Interviewer: The target is an antitoxin VbhA domain-containing protein from the Rhizobium/Agrobacterium group: MIHVVPPTRPVGHPDRTLDCEEALEKAVHALDTDETLSERDIEAKLIEGGLAAGWTRKELGTAIADLRRNAAVQMQRQAE

The starting nanobody, numbered sequentially along its chain, is: QVQLQESGGGLVQPGGSLRLSCAASGFTSRLTVMSWVRQAPGEGREWVSSILGLFGDIYYADSVKGRFTIARDNVKNTLYLLMDSLKSDDTAVYYCAKLELELVRQRGRTYWGQGTQVTVSS

The predicted pose of the binder on its target:
Amino acid sequence: MIHVVPPTRPVGHPDRTLDCEEALEKAVHALDTDETLSERDIEAKLIEGGLAAGWTRKELGTAIADLRRNAAVQMQRQAE
Amino acid sequence: QVQLQESGGGLVQPGGSLRLSCAASGFTSRLTVMSWVRQAPGEGREWVSSILGLFGDIYYADSVKGRFTIARDNVKNTLYLLMDSLKSDDTAVYYCAKLELELVRQRGRTYWGQGTQVTVSS
Repeated sequence: MIHVVPPTRPVGHPDRTLDCEEALEKAVHALDTDETLSERDIEAKLIEGGLAAGWTRKELGTAIADLRRNAAVQMQRQAE
Repeated sequence: QVQLQESGGGLVQPGGSLRLSCAASGFTSRLTVMSWVRQAPGEGREWVSSILGLFGDIYYADSVKGRFTIARDNVKNTLYLLMDSLKSDDTAVYYCAKLELELVRQRGRTYWGQGTQVTVSS
């Protein structure tokens, strides 16, 4: 099971969503050294690790969707 | 330093096919986006296709959808663009690009290859 940084702020705190996204981004970096994982396996491991750390499933789903959205935005900016 | 080297360009007739390759060094992060971007003479750059390393999502510009296929070989650290049904409008220099992302902060830094010329002419 991968390690995800646990929540340290209460539900409803304005920075909690950003904290979740940062925790997942850090966990993704830790997986960069394991080239045996497929892309679908990574999402499942992020969810499982995040749940074990104390994040809710809704928070994890939202954070993953935000990461995808942010990547799409930056891709469109490449053709400056 | 990240280095990207494109190859596979050339002269081809309309309706023809080419496969472009981009050899990458100095990576791999799942938080990168690998892209193909093209530039025709006297025009701005046009995004063609991307693959997100994190989840494997693949995206195409409408102008190439159904004709071009992006692929990545993680073992060889090589990005491909398979181009079919080529048209004169596809004539351009094709660049491989690596986008290193700070996904949370919505920032990115792009590294570019030198480009490979594709010419579609009768």

Designer: All structures and binding changes here come from computational prediction, not measurement.

Interviewer: What is the expected outcome of Leu52Phe + Leu99Ser in the binder?

Designer: Binding likely improves, and this becomes the baseline. In CDR2, Phe52 keeps leucine's contact with target Ala71 and also reaches Leu67 and Arg68. In CDR3, Ser99 gives up target Met75 but hydrogen-bonds to Gln78. Either the broader ring or the polar pairing could be responsible.

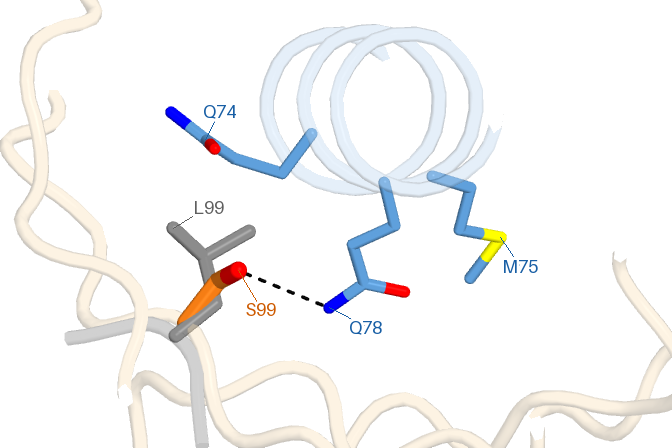
Leu99Ser, with the old side chain gray, the new one orange, and target Gln74, Met75 and Gln78 blue. In every panel, a dashed line is a polar contact in that particular model; only those that persist from model to model count as bonds in the text.

Interviewer: Is Leu31Ile + Glu102Lys worth making?

Designer: Probably not; binding is predicted to fall. In CDR1, Ile31 stays against target Val28 and His29 but loses Glu25. Lys102 removes a like-charge pairing between CDR3 and that glutamate, yet only grazes target Asn70. Any electrostatic relief seems insufficient.

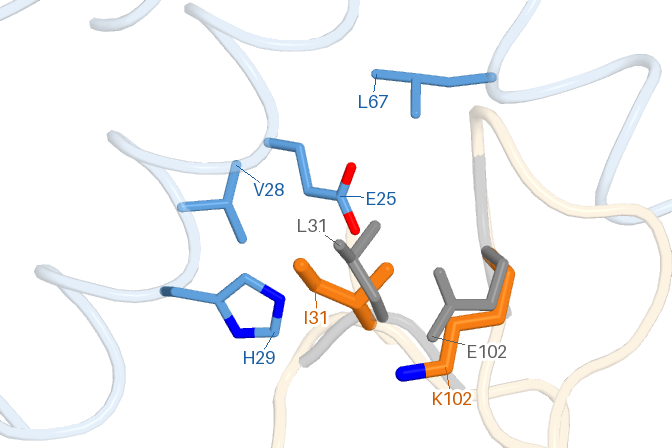
Leu31Ile + Glu102Lys with target Glu25, Val28, His29 and Leu67.

Interviewer: What would you anticipate from Ser29Gly + Val33Leu?

Designer: Essentially no predicted change, so the baseline stays. Gly29 loses serine's hydrogen bond to target Asp32, while Leu33 keeps target Met75 but leaves Ala71. Those contacts may be dispensable, or offset by new ones, such as binder Trp47 against target Met75.

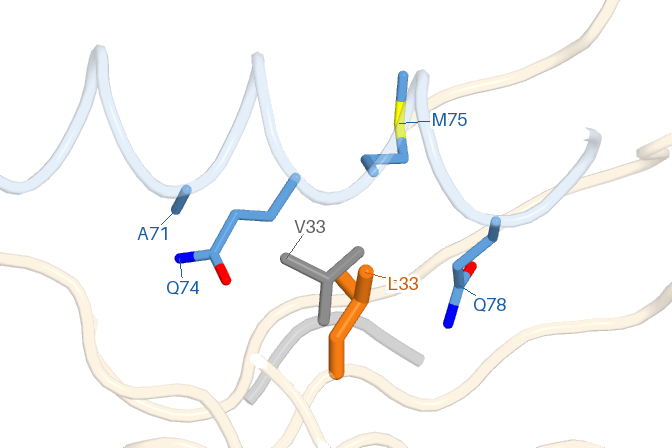
Val33Leu with target Ala71, Gln74, Met75 and Gln78.

Interviewer: Does Val33Ile + Ser50Tyr favor or disfavor binding?

Designer: Neither, in the prediction. Ile33 meets target Ala71 and Met75 as valine does, and Tyr50, like serine, lies against Met75. The extra bulk finds no new partners, and neither substitution is kept.

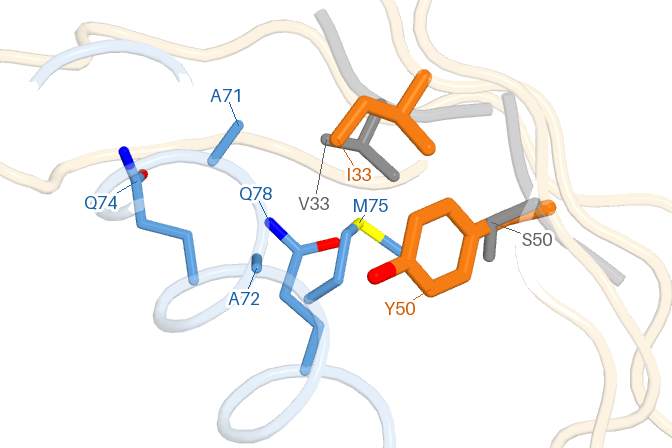
Val33Ile + Ser50Tyr with target Ala71, Ala72 and Met75.

Interviewer: How should Asp57Tyr + Leu103Tyr compare with the baseline?

Designer: Binding is likely much impaired. In the baseline, binder Asp57 forms a salt bridge with target Arg68, and binder Leu103 rests against target Glu25 and Leu67. Tyrosines would remove that charge and might crowd the leucine's site, but the variant cannot be placed reliably enough to tell.

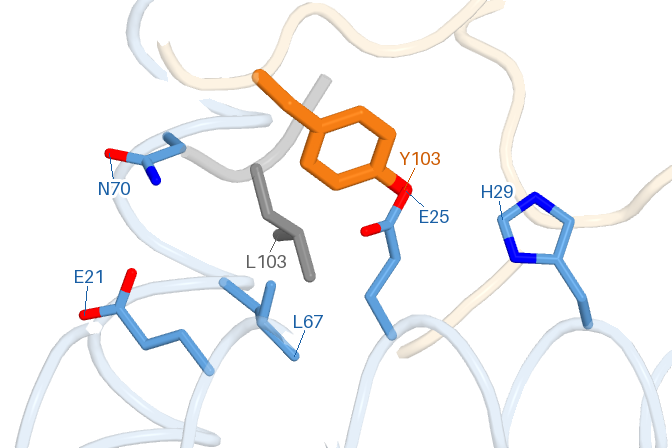
Leu103Tyr with target Glu25, Leu67 and Asn70.

Interviewer: Would Val33Leu + Arg105Lys be worthwhile?

Designer: Not for binding; no change is expected. Leu33 again holds target Met75 and lets go of Ala71. Binder position 105 has no lasting target contact as arginine or lysine, so that exchange probably matters little.

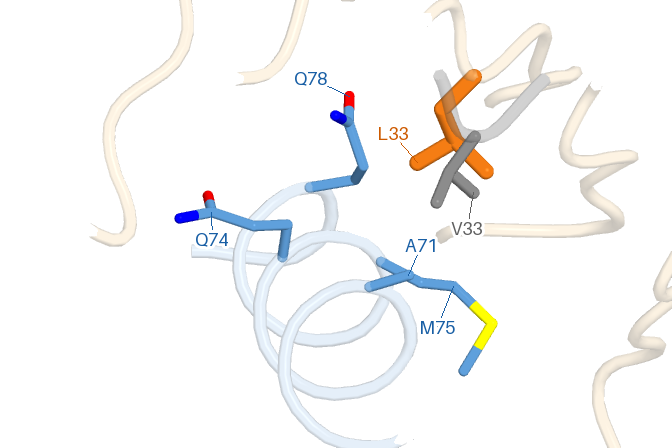
Val33Leu beside target Ala71, Gln74, Met75 and Gln78.

Interviewer: What would you expect with Arg30Ile + Glu100Asp?

Designer: A predicted decline. In CDR1, Arg30 hydrogen-bonds to the backbone of target Leu31 and Asp34. Isoleucine nestles against target Val28, Leu31, Asp32 and Ile42, but its side chain cannot donate those bonds. That is the likelier cause, since binder position 100 engages nothing consistently in either form.

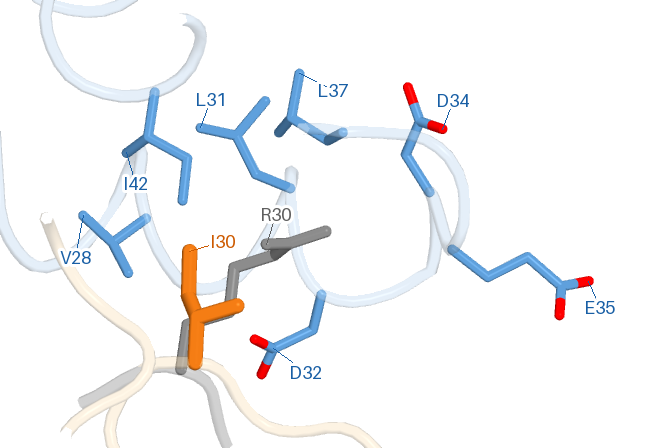
Arg30Ile with target Val28, Leu31, Asp32, Asp34 and Ile42.

Interviewer: Does Ser29Asn + Leu31His help or hinder?

Designer: It is predicted to hinder binding. Asn29 loses the hydrogen bond to target Asp32. His31 makes its own bond there, but leaves target Glu25 and Val28. A polar bond may be poor compensation for uncovering the nonpolar valine.

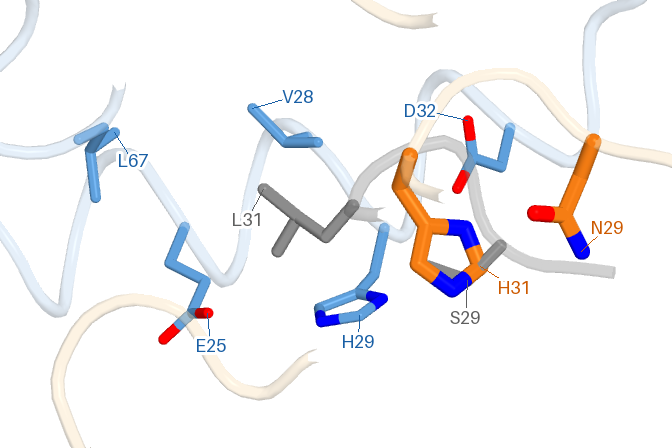
Ser29Asn + Leu31His with target Glu25, Val28, His29 and Asp32.

Interviewer: What is the outlook for Thr28Asn + Gly56Lys?

Designer: Binding is likely impaired. Binder position 28 only brushes target Asp32 either way. Lys56 gains contact with target Glu39, but neighboring binder Phe55 loses target Leu46. Glycine may allow a CDR2 shape that a side chain disturbs.

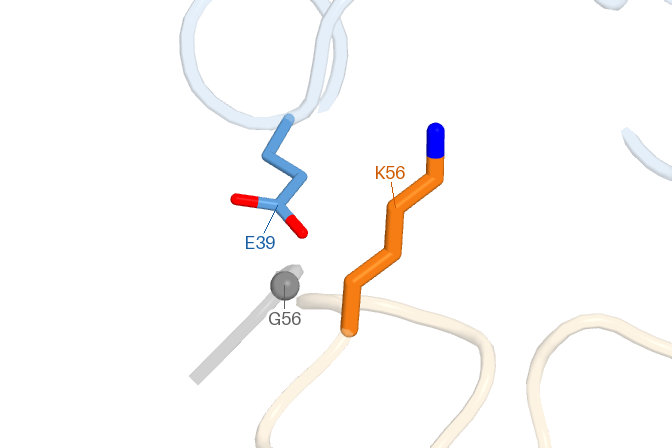
Gly56Lys with target Glu39.

Interviewer: Is there a case for Gly53Val + Arg107Thr?

Designer: Probably, yes. A gain in binding is predicted, and both join the baseline. Val53, like glycine, only skims target Glu39, and Thr107 drops arginine's faint contacts with target Gln74 and Arg77. Elsewhere, binder Trp112 meets target Gln78. Removing a positive charge near Arg77 might help, but the contacts offer no clear explanation.

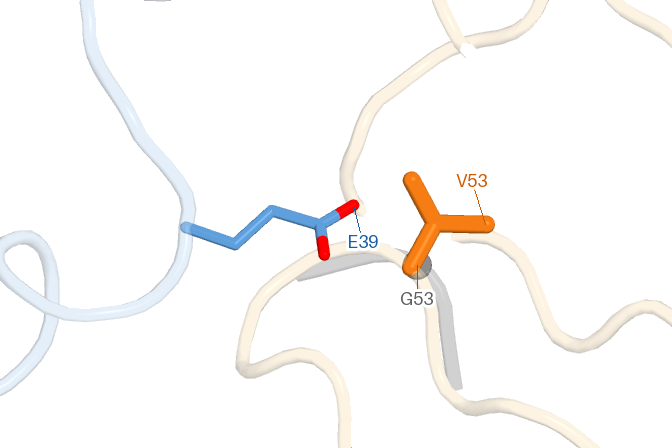
Gly53Val with target Glu39.

Interviewer: What should happen with Phe27Tyr + Tyr59Leu?

Designer: Essentially no change in modelled binding, so neither is kept. Tyr27 adds a hydrogen bond to target Asp32, and Leu59 preserves the contact with target Met75. The new bond may simply replace one with water.

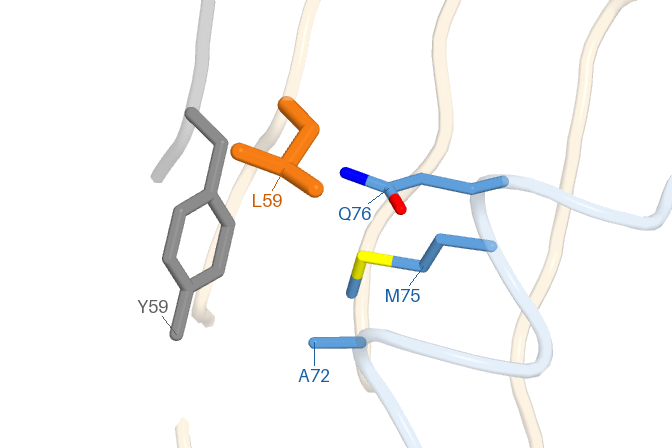
Tyr59Leu with target Ala72, Met75 and Gln76.

Interviewer: Which way does Phe55Glu + Tyr59Leu move binding?

Designer: The prediction strongly disfavors it, and yields no trustworthy arrangement of the complex. Binder Phe55 ordinarily sits among target Glu43, Leu46, Ile64, Leu67 and Arg68. Glutamate would put a charge into that largely nonpolar patch. Since Tyr59Leu appears tolerated in the previous variant, Phe55Glu is the main suspect.

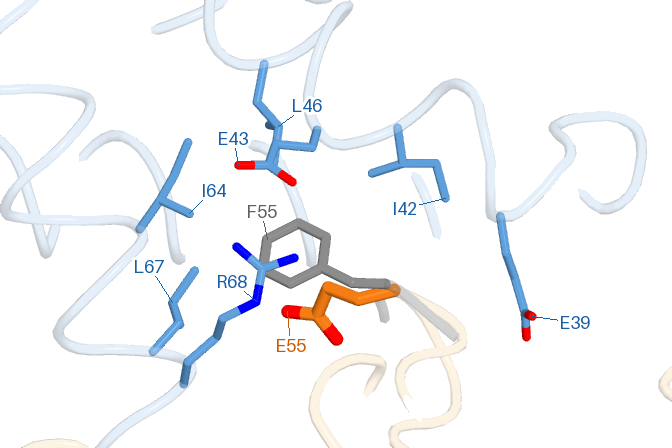
Phe55Glu laid onto the earlier design's pose, with target Glu43, Leu46, Ile64, Leu67 and Arg68.

Interviewer: How is Arg30Ser + Asp57Pro expected to fare?

Designer: Likely far worse than the baseline, with its placement on the target uncertain. Serine seems too short for arginine's bonds to the target backbone and its salt bridge with Asp32. Proline cannot pair with target Arg68 and may distort CDR2. Either could be costly.

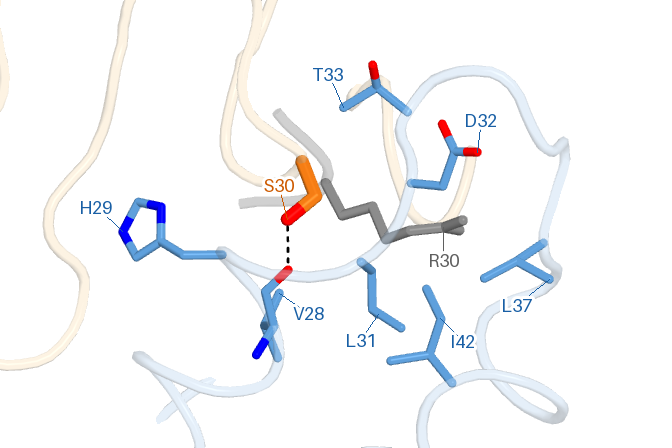
Arg30Ser with target Leu31, Asp32, Leu37 and Ile42.

Interviewer: Is Leu31Lys + Val33Phe worth considering?

Designer: Probably, yes. Predicted binding improves, and both enter the baseline. Lys31 still covers target Val28, while adding a salt bridge to Glu25 and a hydrogen bond to His29. A hydrocarbon stem with a charged tip seems suited to that mixed surface. Phe33 spans target Ala71 and Met75 and adds Ala72, where small side chains plausibly leave room for a ring. Their contributions cannot be separated.

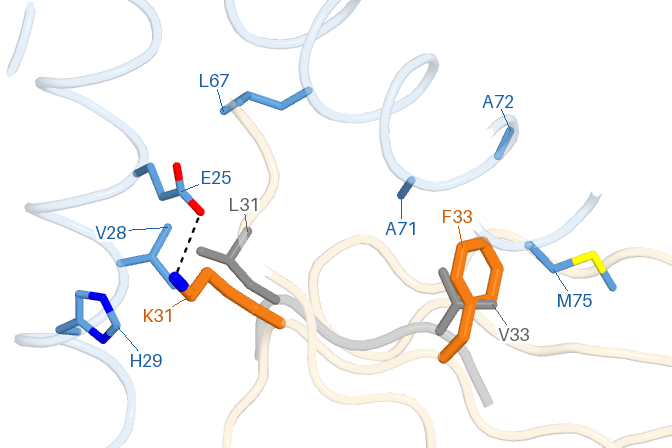
Leu31Lys + Val33Phe with target Glu25, Val28, His29, Ala71, Ala72 and Met75.

Interviewer: What do you anticipate for Arg30Lys + Val104Glu?

Designer: A large predicted decline. Lys30 still bonds to the backbone of target Asp34 but misses that of Leu37, which the baseline's arginine reaches. Glu104 abandons valine's contacts with target Glu21, Glu22 and Glu25, perhaps repelled by that acidic cluster.

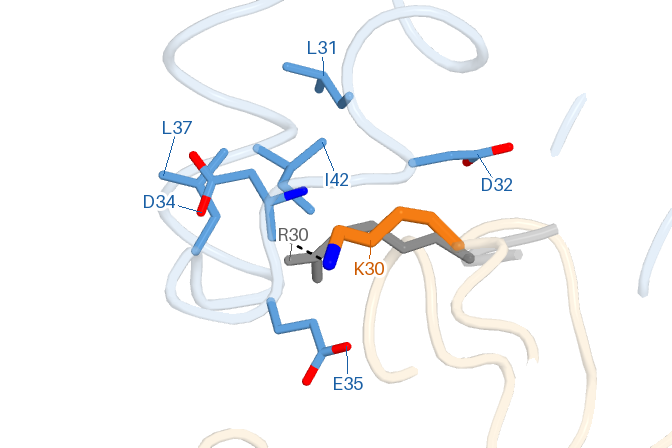
Arg30Lys with target Asp32, Asp34, Leu37 and Ile42.

Interviewer: Is Leu54Ile + Gly56Asn favorable or unfavorable?

Designer: Strongly unfavorable for predicted binding. Ile54 retains target Val28 and Ile42, and Asn56 settles against target Glu39. Elsewhere, binder Arg30 loses target Ile42 and binder Phe33 loses target Ala72. These shifts hardly explain so large a drop, though replacing glycine may again strain the loop.

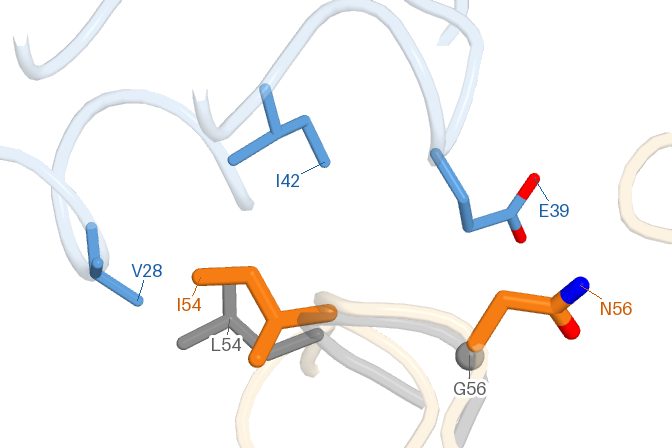
Leu54Ile + Gly56Asn with target Val28, Glu39 and Ile42.

Interviewer: Where should Lys31Leu + Gln106Gly stand against the baseline?

Designer: Binding is likely impaired. Restoring leucine removes the salt bridge to target Glu25 and the hydrogen bond to His29. Gly106 gives up most of glutamine's contact with target Asn70 and Gln74. Both losses could matter, so this does not isolate the lysine's value.

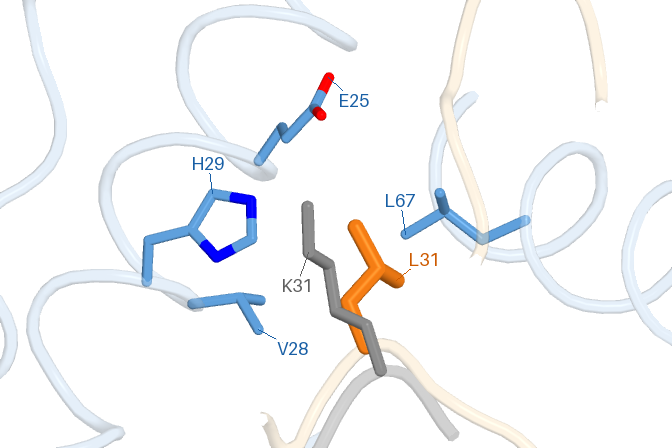
Lys31Leu with target Glu25, Val28, His29 and Leu67.

Interviewer: Would Asp57Gly + Tyr59Phe pay off?

Designer: Probably not; binding is predicted to fall sharply. Phe59 sits more fully against target Ala72, but Gly57 forfeits the salt bridge to target Arg68. Binder Lys31 also loses its bridge to target Glu25, suggesting that the disturbance spreads beyond CDR2.

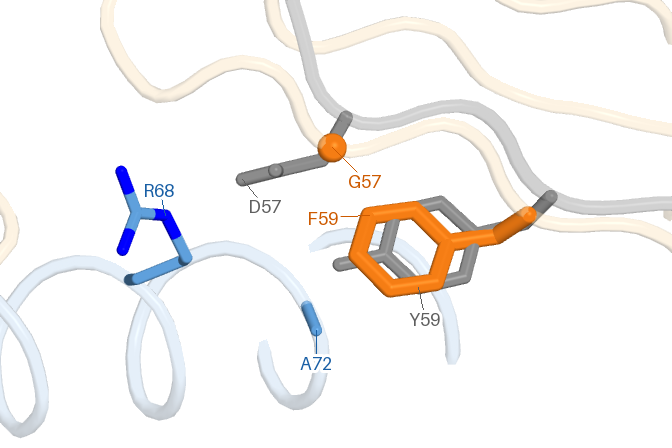
Asp57Gly + Tyr59Phe with target Arg68 and Ala72.

Interviewer: Which design comes out best overall?

Designer: The one carrying Leu31Lys + Val33Phe + Leu52Phe + Gly53Val + Leu99Ser + Arg107Thr. It is predicted to bind far better than the start, with a confidently modelled interface.

Its sequence is: QVQLQESGGGLVQPGGSLRLSCAASGFTSRKTFMSWVRQAPGEGREWVSSIFVLFGDIYYADSVKGRFTIARDNVKNTLYLLMDSLKSDDTAVYYCAKSELELVRQTGRTYWGQGTQVTVSS

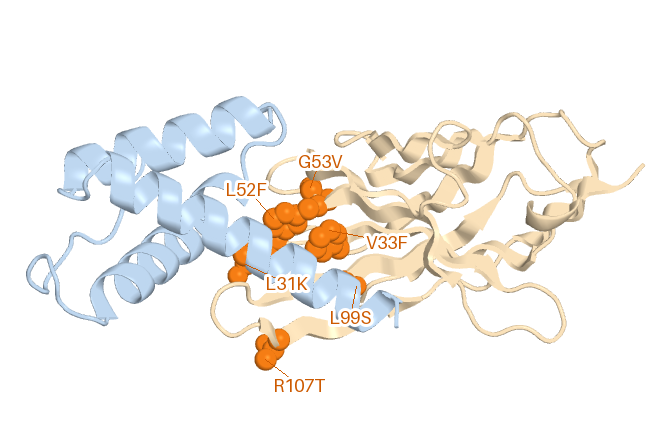
The final complex, with the target pale blue, the binder pale orange, and side chains that differ from the start as orange spheres.

Interviewer: What does this target want from a binder?

Designer: The predictions favor nonpolar coverage of its helices, bordered by well-placed charges. Because substitutions come in pairs, each preference is an inference. The most consistent are binder Asp57, opposite target Arg68, and binder Arg30, bonding to the target's loop backbone at Asp34 and Leu37. Every variant replacing either fares worse, even with lysine at 30.

For packing, they favor binder Phe55 against target Leu46 and Ile64, rings at binder 33 and 52 around target Ala71, and binder Leu103 against target Leu67. Among polar partners, binder Lys31 appears to suit target Glu25, and binder Ser99 target Gln78.

They argue against acidic residues at binder 55 or 104, against replacing binder Gly56, and against stripping the side chain from binder Gln106. Extra bulk or another hydrogen bond is not always a predicted gain, so judge each new contact alongside what it displaces.